# Reviewing an antibody Fv against an archaeal DUF1922 protein

The starting design is an antibody Fv modelled on a DUF1922 domain-containing protein from Archaea, with its heavy and light chains gripping neighbouring patches.

Target: MTEKERFWIIKCPRCHTHQIADSRNKSKTCSQCSRRFEILDLPILASAKDAREARAIVAELKMPRTTLSEPKVI

Starting design: VH: QVQLVQSGAEVRKPGASTKVSCKASGYTFTDFDMHWVRQAPGQGLEWMGIIYPEDGSTTYAQKLQGRVTMTRDTSTSTVYMELSSLRSEDTAVYYCARPRGDDGGGGWTFAYWGQGTLVTVSS VL: QSVLTQPSSVSGTPGQRVTISCSGSSSNIDLNNVNWYQQLPGTAPKLLIYGDGKRPSGVPDRFSGSKSGTSASLAISGLQSEDEADYYCAAFDDSLNAQVFGGGTKLTVL

Here is the predicted structure of the unmutated complex.
């Protein structure tokens, strides 16, 4: 069997919110819109071995476009 | 003026079933999901599950899988929660709750709640 | 045992600022919105704060919410006697595939 990374970054097919799925599960309930959906037919946008890395990827994808195109305030 | 009006209090014996209704008004019933949340006396809130009125599909909390059934009647804008094989620990106030549904609040922001239905399970 | 951890009680006197903490994990609070509910005795919960810190129409601005990492906080400034209630934090948990709540905090106004 091919070892898969534990966490998949996906996009809800209904509301398009980026979120983390456990690669061992067949379905997920959207963390934003509450709709249940099957994972197997969705594009896997990224993957990670641990939750910290997966969180970082999702956090960056959730940033507003204008924030990503402008200098950050420190 | 969203309103969620629930059926009245019930007393049941262990092993029986209870079915609580929640009648929705003031919005398009099939546009919003409906959640059920319960609260045992003197205790906190516990999410039980969700029903999608558009197609009647459901997702239940793992702890309750196999004992809970949620249904809806679109002609009366009513959802139902049925809990079977009742035990004393099922004594609680049962709430229906509807999401806010705007400006990024999403499906988990419970802005509207029914008045609650006390279900008492006693021998 | 609640998934989200809150103190069981907090107290304050009128006019003071109090805070209520909510501790979660990377599977809930970190990436998912935190909501707060106020529950007056004998009533249904009322949405107080959503989206980590937004206030619904009709909630006074002396209520505020914030989040850092896996923890969230509700602050109540200008404390009033009618603020005496139970307060619950809530968030979706990606591992449990469910909404989770804190155990509740009883606020007493002395």
């Amino acid at each position: 069997m091919t070892e898969k990374e534990r966490f998949w970054i996906i996009k809800c097919p209904r509301c398009h919110t980026h979120q983390i799925a456990d690669s061992r599960n067949k379905s997920k309930t959207c963390s934003q819109c509450s709709r249940r959906f099957e994972i197997l037919d969705l594009p896997i946008l990224a993957s990670a071995k641990d939750a910290r890395e997966a969180r970082a990827i999702v956090a960056e994808l959730k940033m507003p476009r204008t924030t990503l195109s402008e200098p950050k305030v420190i | 003026q969203v309103q969620l009006v629930q059926s009245g209090a019930e007393v049941r014996k262990p092993g029986a079933s209870t079915k609580v209704s929640c009648k929705a008004s003031g919005y398009t019933f099939t546009d919003f999901d409906m959640h059920w949340v319960r609260q045992a006396p003197g205790q906190g809130l516990e999410w039980m599950g969700i029903i999608y009125p558009e197609d009647g599909s459901t997702t239940y909390a793992q702890k309750l899988q196999g004992r809970v059934t949620m249904t809806r009647d679109t002609s009366t804008s009513t959802v139902y929660m049925e809990l079977s094989s009742l035990r004393s620990e099922d004594t609680a106030v049962y709430y229906c709750a509807r999401p806010r549904g705007d400006d990024g609040g999403g499906g988990w922001t419970f802005a509207y709640w029914g008045q609650g239905t006390l279900v008492t399970v006693s021998s | 045992q609640s998934v989200l951890t809150q103190p069981s009680s907090v107290s304050g006197t009128p006019g003071q600022r109090v805070t209520i903490s909510c501790s979660g994990s990377s599977s809930n609070i970190d990436l998912n919105n935190v909501n707060w509910y106020q529950q007056l005795p004998g009533t249904a919960p009322k949405l107080l704060i959503y989206g980590d810190g937004k206030r619904p129409s009709g909630v006074p601005d002396r209520f505020s919410g914030s989040k850092s990492g896996t923890s969230a906080s509700l602050a109540i400034s200008g404390l009033q006697s009618e603020d005496e209630a139970d307060y619950y934090c809530a968030a979706f948990d990606d591992s449990l595939n469910a909404q989770v709540f804190g155990g509740g905090t009883k606020l007493t106004v002395l």

Numbering runs sequentially along each chain, not by an antibody scheme. All structures here are computed, and each effect on binding is judged from the modelled interface rather than measured.

Heavy-chain D33, Y52 and D55 gather around the target's S34–R36 strand, while CDR-H3 follows the preceding residues, with heavy-chain W108 lying across the target's T29, S31, Q32 and S34. Light-chain D30 and L31 meet the target helix bearing R55, and light-chain F92, D94 and N97 cover the target's K28, T29 and S31.

## Step 1: heavy-chain Y52F and S57E

In CDR-H2, Y52 rests against the target's S34 and R35 and hydrogen-bonds to the backbone of S34 and R36, while S57 has no lasting contact. The pair is predicted to stabilize the complex and becomes the running best.

F52 keeps the packing without the hydrogen bonds, and E57 forms salt bridges with the target's R14 and R35. Heavy-chain D33 loses its bond to the target's S34. Placing an acid between arginines plausibly outweighs the losses, though neither mutation is tested alone.

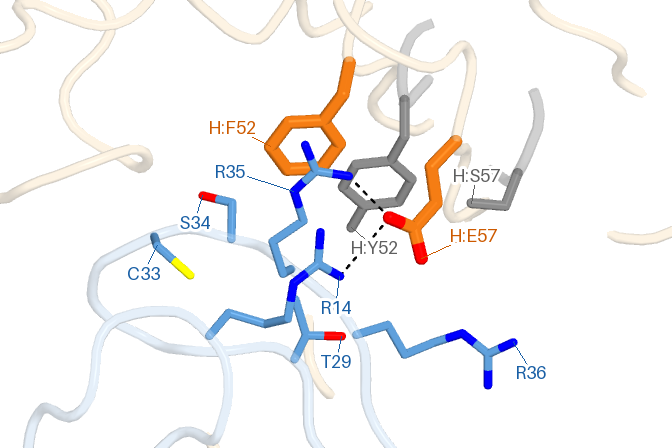
Heavy-chain Y52F and S57E near the target's R14 and S34–R36, with old side chains gray, new ones orange and target residues blue. Only one of the repeated predictions is pictured each time, with dashes for its possible hydrogen bonds; the text follows the consensus of the predictions, so the two can differ.

## Step 2: light-chain D30E

D30, in CDR-L1, touches the target's A51 and holds R55 through a salt bridge and a backbone hydrogen bond. The longer acid comes out behind in the prediction and is dropped.

E30 keeps the other contacts but loses the salt bridge, and light-chain S95 leaves the target's D22. The extra methylene probably carries the charge out of position.

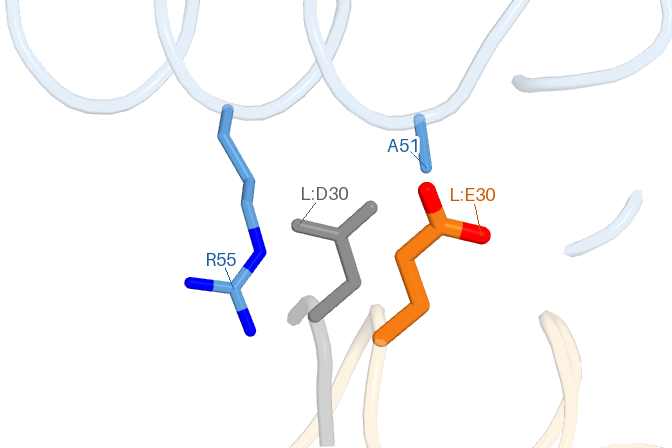
Light-chain D30E beside the target's A51 and R55.

## Step 3: heavy-chain E57K and light-chain L31D

Heavy-chain E57 pairs with the target's R14 and R35, and light-chain L31 sits against its F7, I20 and A51. This variant is expected to hurt binding badly and is discarded.

No reliable pose emerges, so there are no new contacts to read. A lysine facing arginines and a carboxylate on a nonpolar patch could each be responsible.

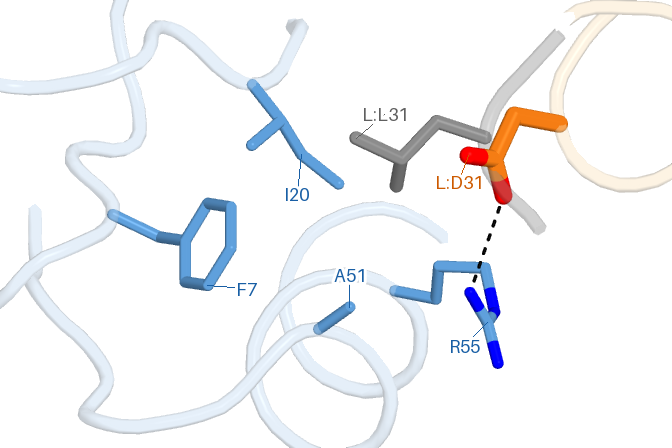
Light-chain L31D with the target's F7, I20, A51 and R55.

## Step 4: heavy-chain D33F

D33, in CDR-H1, now only grazes the target's S34. Phenylalanine is predicted to destabilize the complex severely, so aspartate stays.

The variant cannot be placed with confidence. A bulky ring with no hydrogen-bonding group may be a poor match for this polar spot.

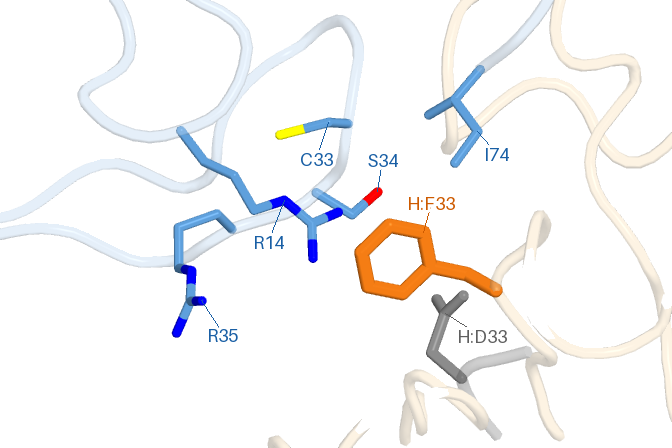
Heavy-chain D33F with the target's R14, C33, S34 and R35.

## Step 5: heavy-chain T59S and light-chain S26K

Heavy-chain T59 leans on the target's R36, while light-chain S26 skims its R6, F7 and A51. The double mutant is predicted to bind much more weakly and is set aside.

S59 makes no steady contact, K26 brings a positive charge close to the target's R6, and light-chain D30 and L31 come off its A51. Repulsion and lost packing are both plausible causes.

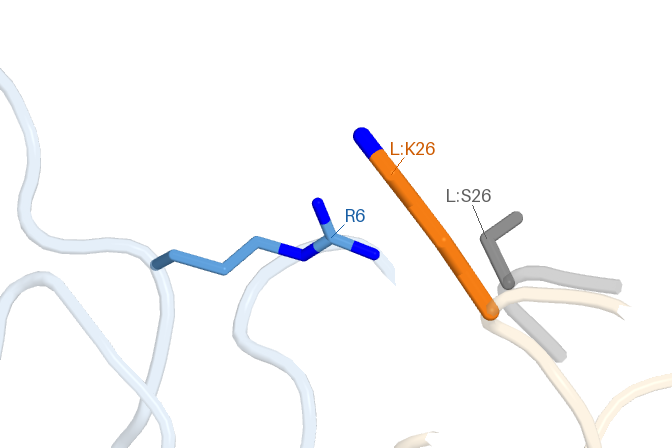
Light-chain S26K near the target's R6, with the old binder laid onto the new pose.

## Step 6: light-chain L31Y

L31 occupies the nonpolar patch formed by the target's F7, I20 and A51. Tyrosine is expected to help and joins the running best.

Y31 still contacts the target's I20, now lies against R55 and V58 on the helix, and hydrogen-bonds to the backbone of H18. It probably gains by spanning helix and strand with a ring that ends in a polar anchor.

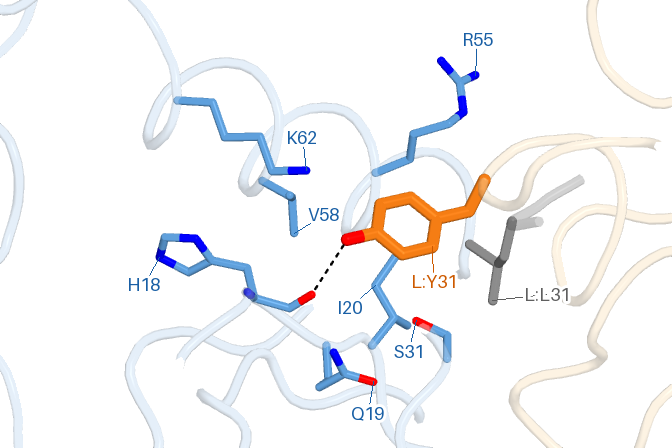
Light-chain L31Y among the target's H18, I20, R55 and V58.

## Step 7: heavy-chain I50Y

I50, in CDR-H2, has only marginal contact with the target's S34. The mutation falls far behind in the prediction and is not kept.

With no dependable pose, contacts cannot explain the result. Tyrosine may simply need more room than this position offers.

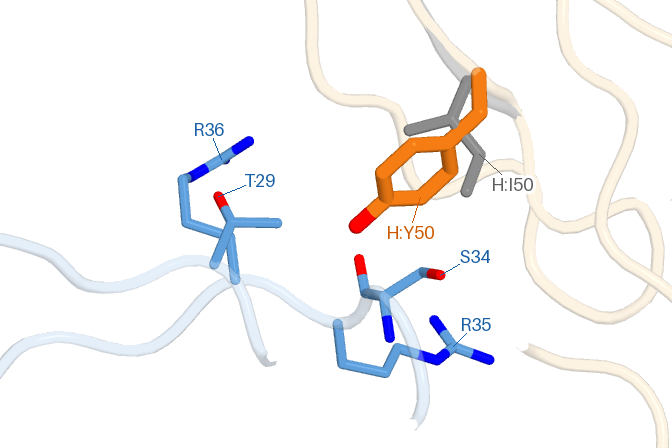
Heavy-chain I50Y laid onto the earlier design's pose, near the target's T29 and S34–R36.

## Step 8: heavy-chain G107N and light-chain F92W

Heavy-chain G107 makes a backbone-to-backbone hydrogen bond with the target's Q32, and light-chain F92 covers its T29 and S31. Together the mutations are predicted to weaken binding sharply, and neither is retained.

N107 keeps the backbone bond and adds contacts with the target's C33 and S34. W92 packs where F92 does, while light-chain D94 stops packing against the target's K28. These contacts do not account for so large a drop, although loop strain or crowding might.

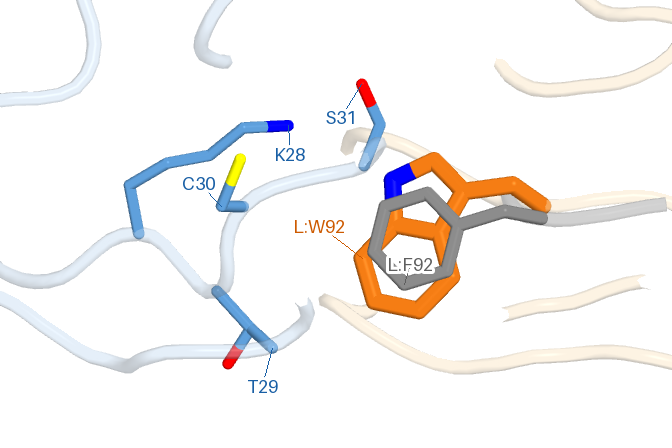
Light-chain F92W beside the target's K28, T29, C30 and S31.

## Step 9: heavy-chain G106A

G106, in CDR-H3, brushes the target's Q32. Alanine leaves predicted binding about level, and the running best keeps glycine.

A106 is equally peripheral, so its methyl group seems to be tolerated without contributing. Heavy-chain D33 regains its bond to the target's S34, with no evident benefit.

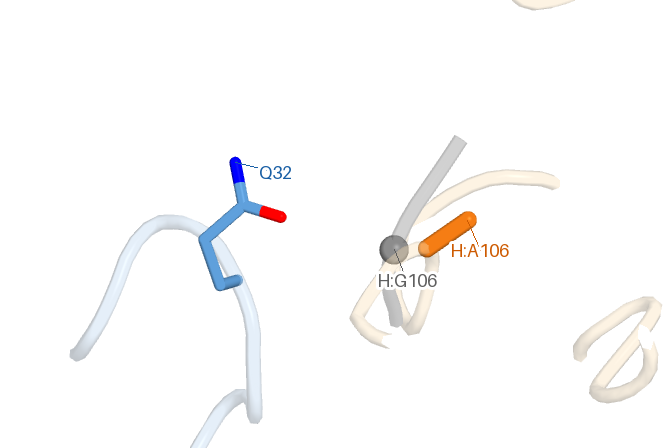
Heavy-chain G106A next to the target's Q32.

## Step 10: heavy-chain F52Y and E57S

F52 lies on the target's S34 and R35, and E57 pairs with its R14 and R35. Restoring the starting residues, now alongside light-chain Y31, is expected to hurt greatly, so F52 and E57 remain.

Y52 recovers its hydrogen bonds to the target backbone, but S57 hardly reaches R35. The pose shifts, and light-chain S95 loses its bonds to the target's D22 and N25. This suggests that the salt bridges are worth more than the hydroxyl, though the two positions again change together.

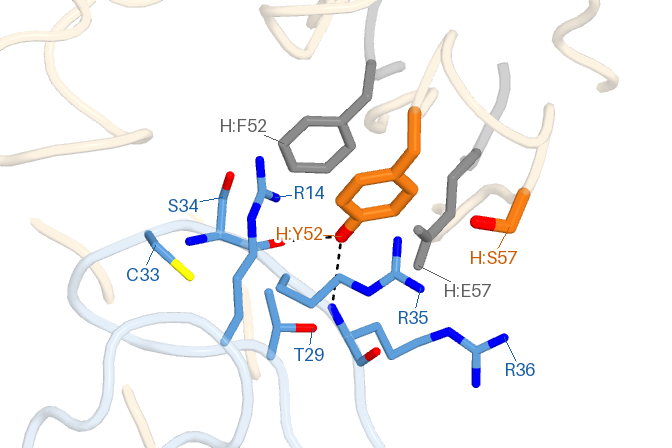
Heavy-chain F52Y and E57S near the target's R14 and S34–R36.

## Step 11: light-chain D94F

D94, in CDR-L3, lies along the target's K28 and forms a salt bridge with it. The prediction is essentially unchanged, and aspartate stays.

F94 gives up that lysine and settles against the target's F7 and I20. Nonpolar contact appears to repay the lost charge pair.

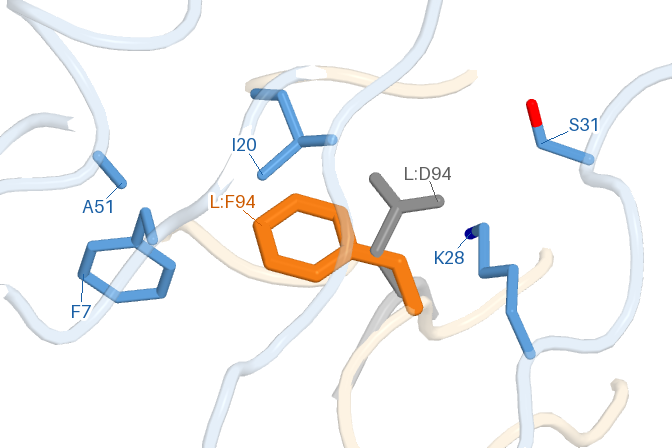
Light-chain D94F with the target's F7, I20 and K28.

## Step 12: heavy-chain F52W

F52 contacts both S34 and R35 of the target. Tryptophan is predicted to destabilize the complex substantially and is discarded.

W52 holds on to R35 but loses S34, although heavy-chain D33 again bonds to that serine. The larger ring probably cannot sit as snugly against the strand.

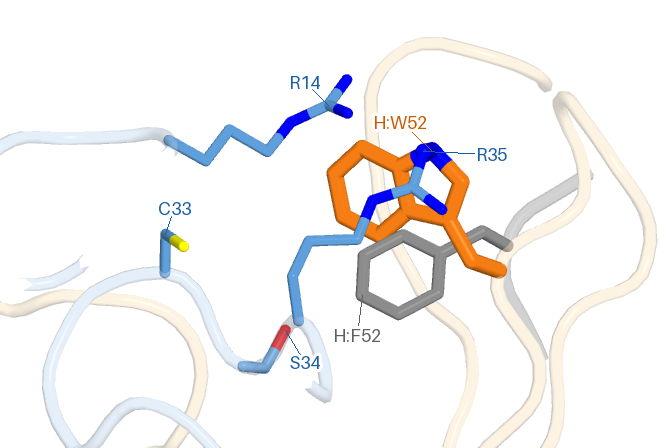
Heavy-chain F52W beside the target's R14, S34 and R35.

## Step 13: light-chain D30P

D30 rests against the target's R55 and pairs with its charge. The proline variant is predicted to bind more weakly and is not adopted.

P30 preserves the packing but cannot make a salt bridge. Glutamate loses the same interaction in step 2, which points to a well-placed carboxylate as this position's main contribution.

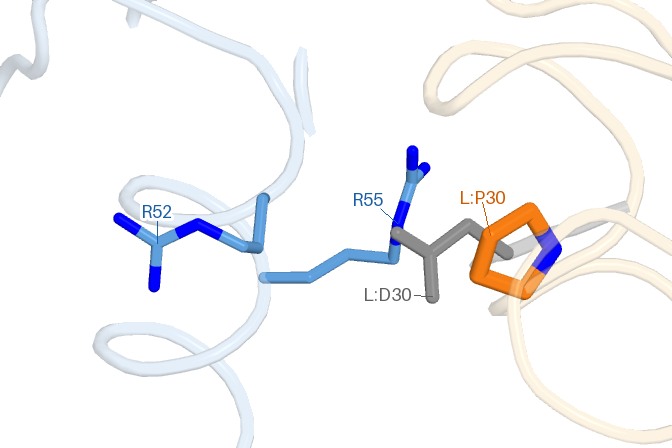
Light-chain D30P near the target's R52 and R55.

## Step 14: light-chain S27N and F92Y

Light-chain S27 has no stable contact, while F92 sits on the target's T29 and S31. The pair comes out far behind in the prediction, leaving the running best unchanged.

N27 only just reaches the target's F7. Y92 keeps its packing and adds hydrogen bonds to the target's K28 and T29, while light-chain D94 loses its packing on K28, as in step 8. A larger residue at 92 may disturb its neighbour, but both variants carry a second mutation.

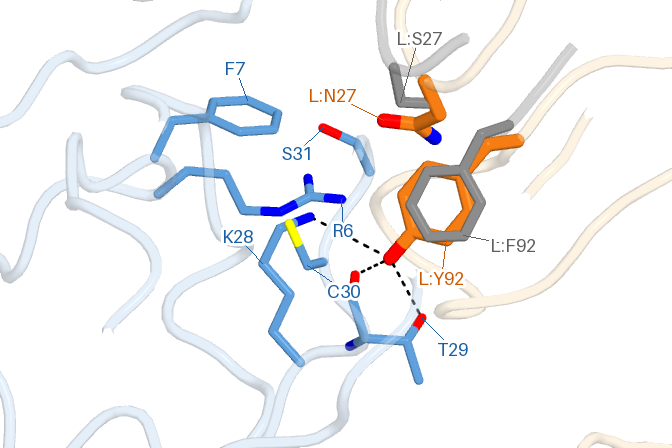
Light-chain F92Y and S27N with the target's F7, K28, T29 and S31.

## Step 15: light-chain Y31I

Y31 bonds to the backbone of the target's H18 and contacts I20, R55 and V58. Isoleucine is expected to hurt considerably, so tyrosine stays.

I31 occupies the target's F7, I20 and A51 patch, as leucine does before step 6, and several CDR-L3 contacts disappear. Hydrophobicity alone seems insufficient without tyrosine's reach and hydroxyl.

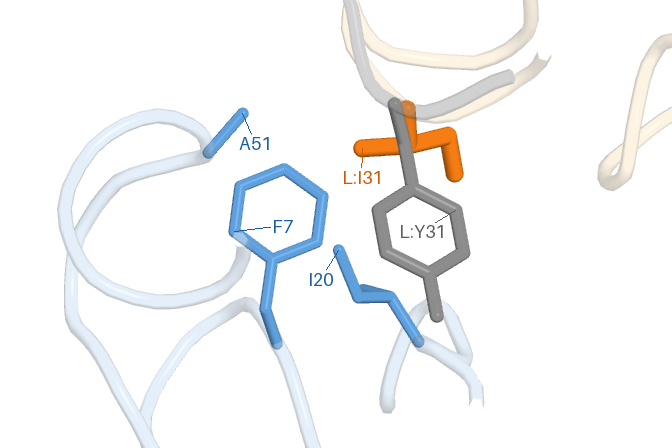
Light-chain Y31I near the target's F7, I20 and A51, with the old binder laid onto the new pose.

## Step 16: heavy-chain T59K and light-chain Y31N

Heavy-chain T59 is in faint contact with the target's T29 and R36, and light-chain Y31 links its H18 and I20 to the helix. Predicted binding is much weaker, and both mutations are dropped.

The modelled placement is too uncertain to interpret. Lysine could be repelled by the target's R36, and asparagine is probably too short and polar to replace the ring.

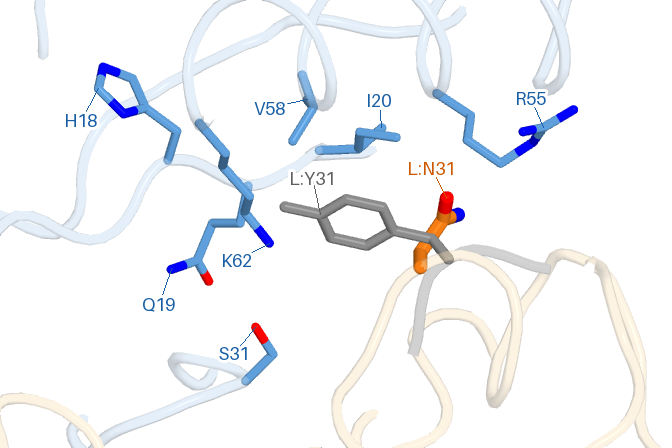
Light-chain Y31N with the target's H18, I20, R55 and V58.

## Step 17: light-chain N97I

N97, in CDR-L3, hydrogen-bonds to the backbone of the target's S27 and T29 and lies against K28 and T29. Isoleucine is predicted to be strongly destabilizing and is left out.

The Fv adopts a different pose, with I97 against the target's F7, I20, A21 and D22. The asparagine amide likely helps hold the binder in register along the strand, which a hydrocarbon side chain cannot do.

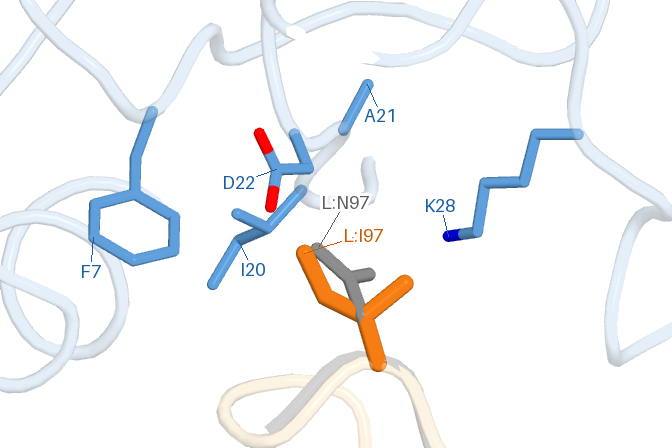
Light-chain N97I with the target's F7, I20, A21, D22 and K28, the old binder laid onto the new pose.

## Step 18: heavy-chain D33E

D33 sits at the edge of contact with the target's S34. The glutamate variant is predicted to bind more tightly and becomes the running best.

E33 hydrogen-bonds to S34, probably reaching it more comfortably with the longer side chain. That bond may not be the whole explanation, since aspartate also makes it in steps 9, 10 and 12 without an overall gain.

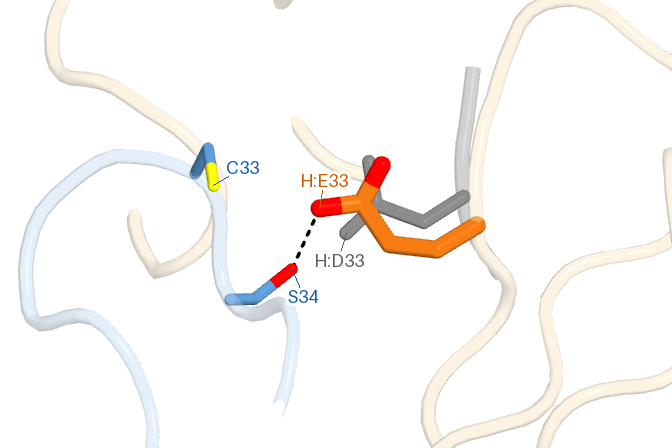
Heavy-chain D33E beside the target's C33 and S34.

## The resulting design

The best design overall carries heavy-chain D33E, Y52F and S57E with light-chain L31Y. It comes out far ahead of the start in the prediction, and its interface is modelled with confidence.

Final design: VH: QVQLVQSGAEVRKPGASTKVSCKASGYTFTDFEMHWVRQAPGQGLEWMGIIFPEDGETTYAQKLQGRVTMTRDTSTSTVYMELSSLRSEDTAVYYCARPRGDDGGGGWTFAYWGQGTLVTVSS VL: QSVLTQPSSVSGTPGQRVTISCSGSSSNIDYNNVNWYQQLPGTAPKLLIYGDGKRPSGVPDRFSGSKSGTSASLAISGLQSEDEADYYCAAFDDSLNAQVFGGGTKLTVL

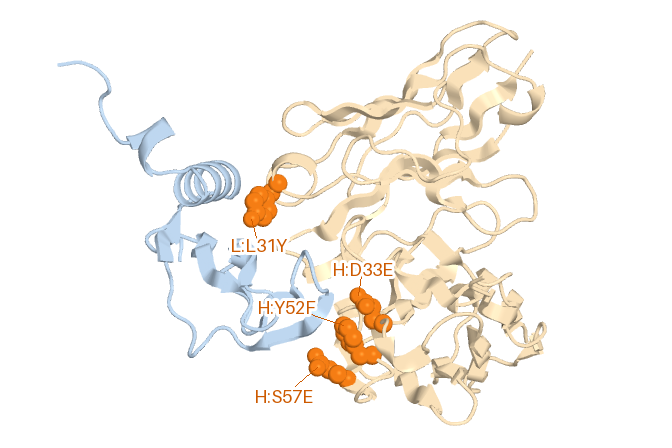
The whole final complex, with the target pale blue, the binder pale orange and the side chains that differ from the start as orange spheres.

## What this target wants from a binder

The predictions favor acids facing the target's arginines. Heavy-chain E54, D55 and E57 converge on the target's R35, with E57 also reaching R14, and light-chain D30 pairs with the target's R52 and R55. Length matters: glutamate is preferred at heavy-chain 33, opposite the target's S34, and aspartate at light-chain 30.

They also favor aromatic rings of the right size. Tyrosine at light-chain 31 joins the target's helix to its H18 backbone, and phenylalanine at heavy-chain 52 fits the target's S34 and R35. Light-chain F92 and heavy-chain W108 cover the target's T29 and S31, though neither is varied alone. Light-chain N97 supplies an amide for the target's backbone, and heavy-chain G107 bonds to its Q32. There is some freedom at heavy-chain 106 and light-chain 94.

The predictions argue against aromatic bulk at heavy-chain 33 and 50, tryptophan at heavy-chain 52, and isoleucine at light-chain 31 or 97. Every variant that adds a lysine near the target's arginines also fares badly, although always alongside another mutation. Extra hydrogen bonds alone are no guarantee of tighter predicted binding, and the favored design combines matched charges with side chains that fit the space available.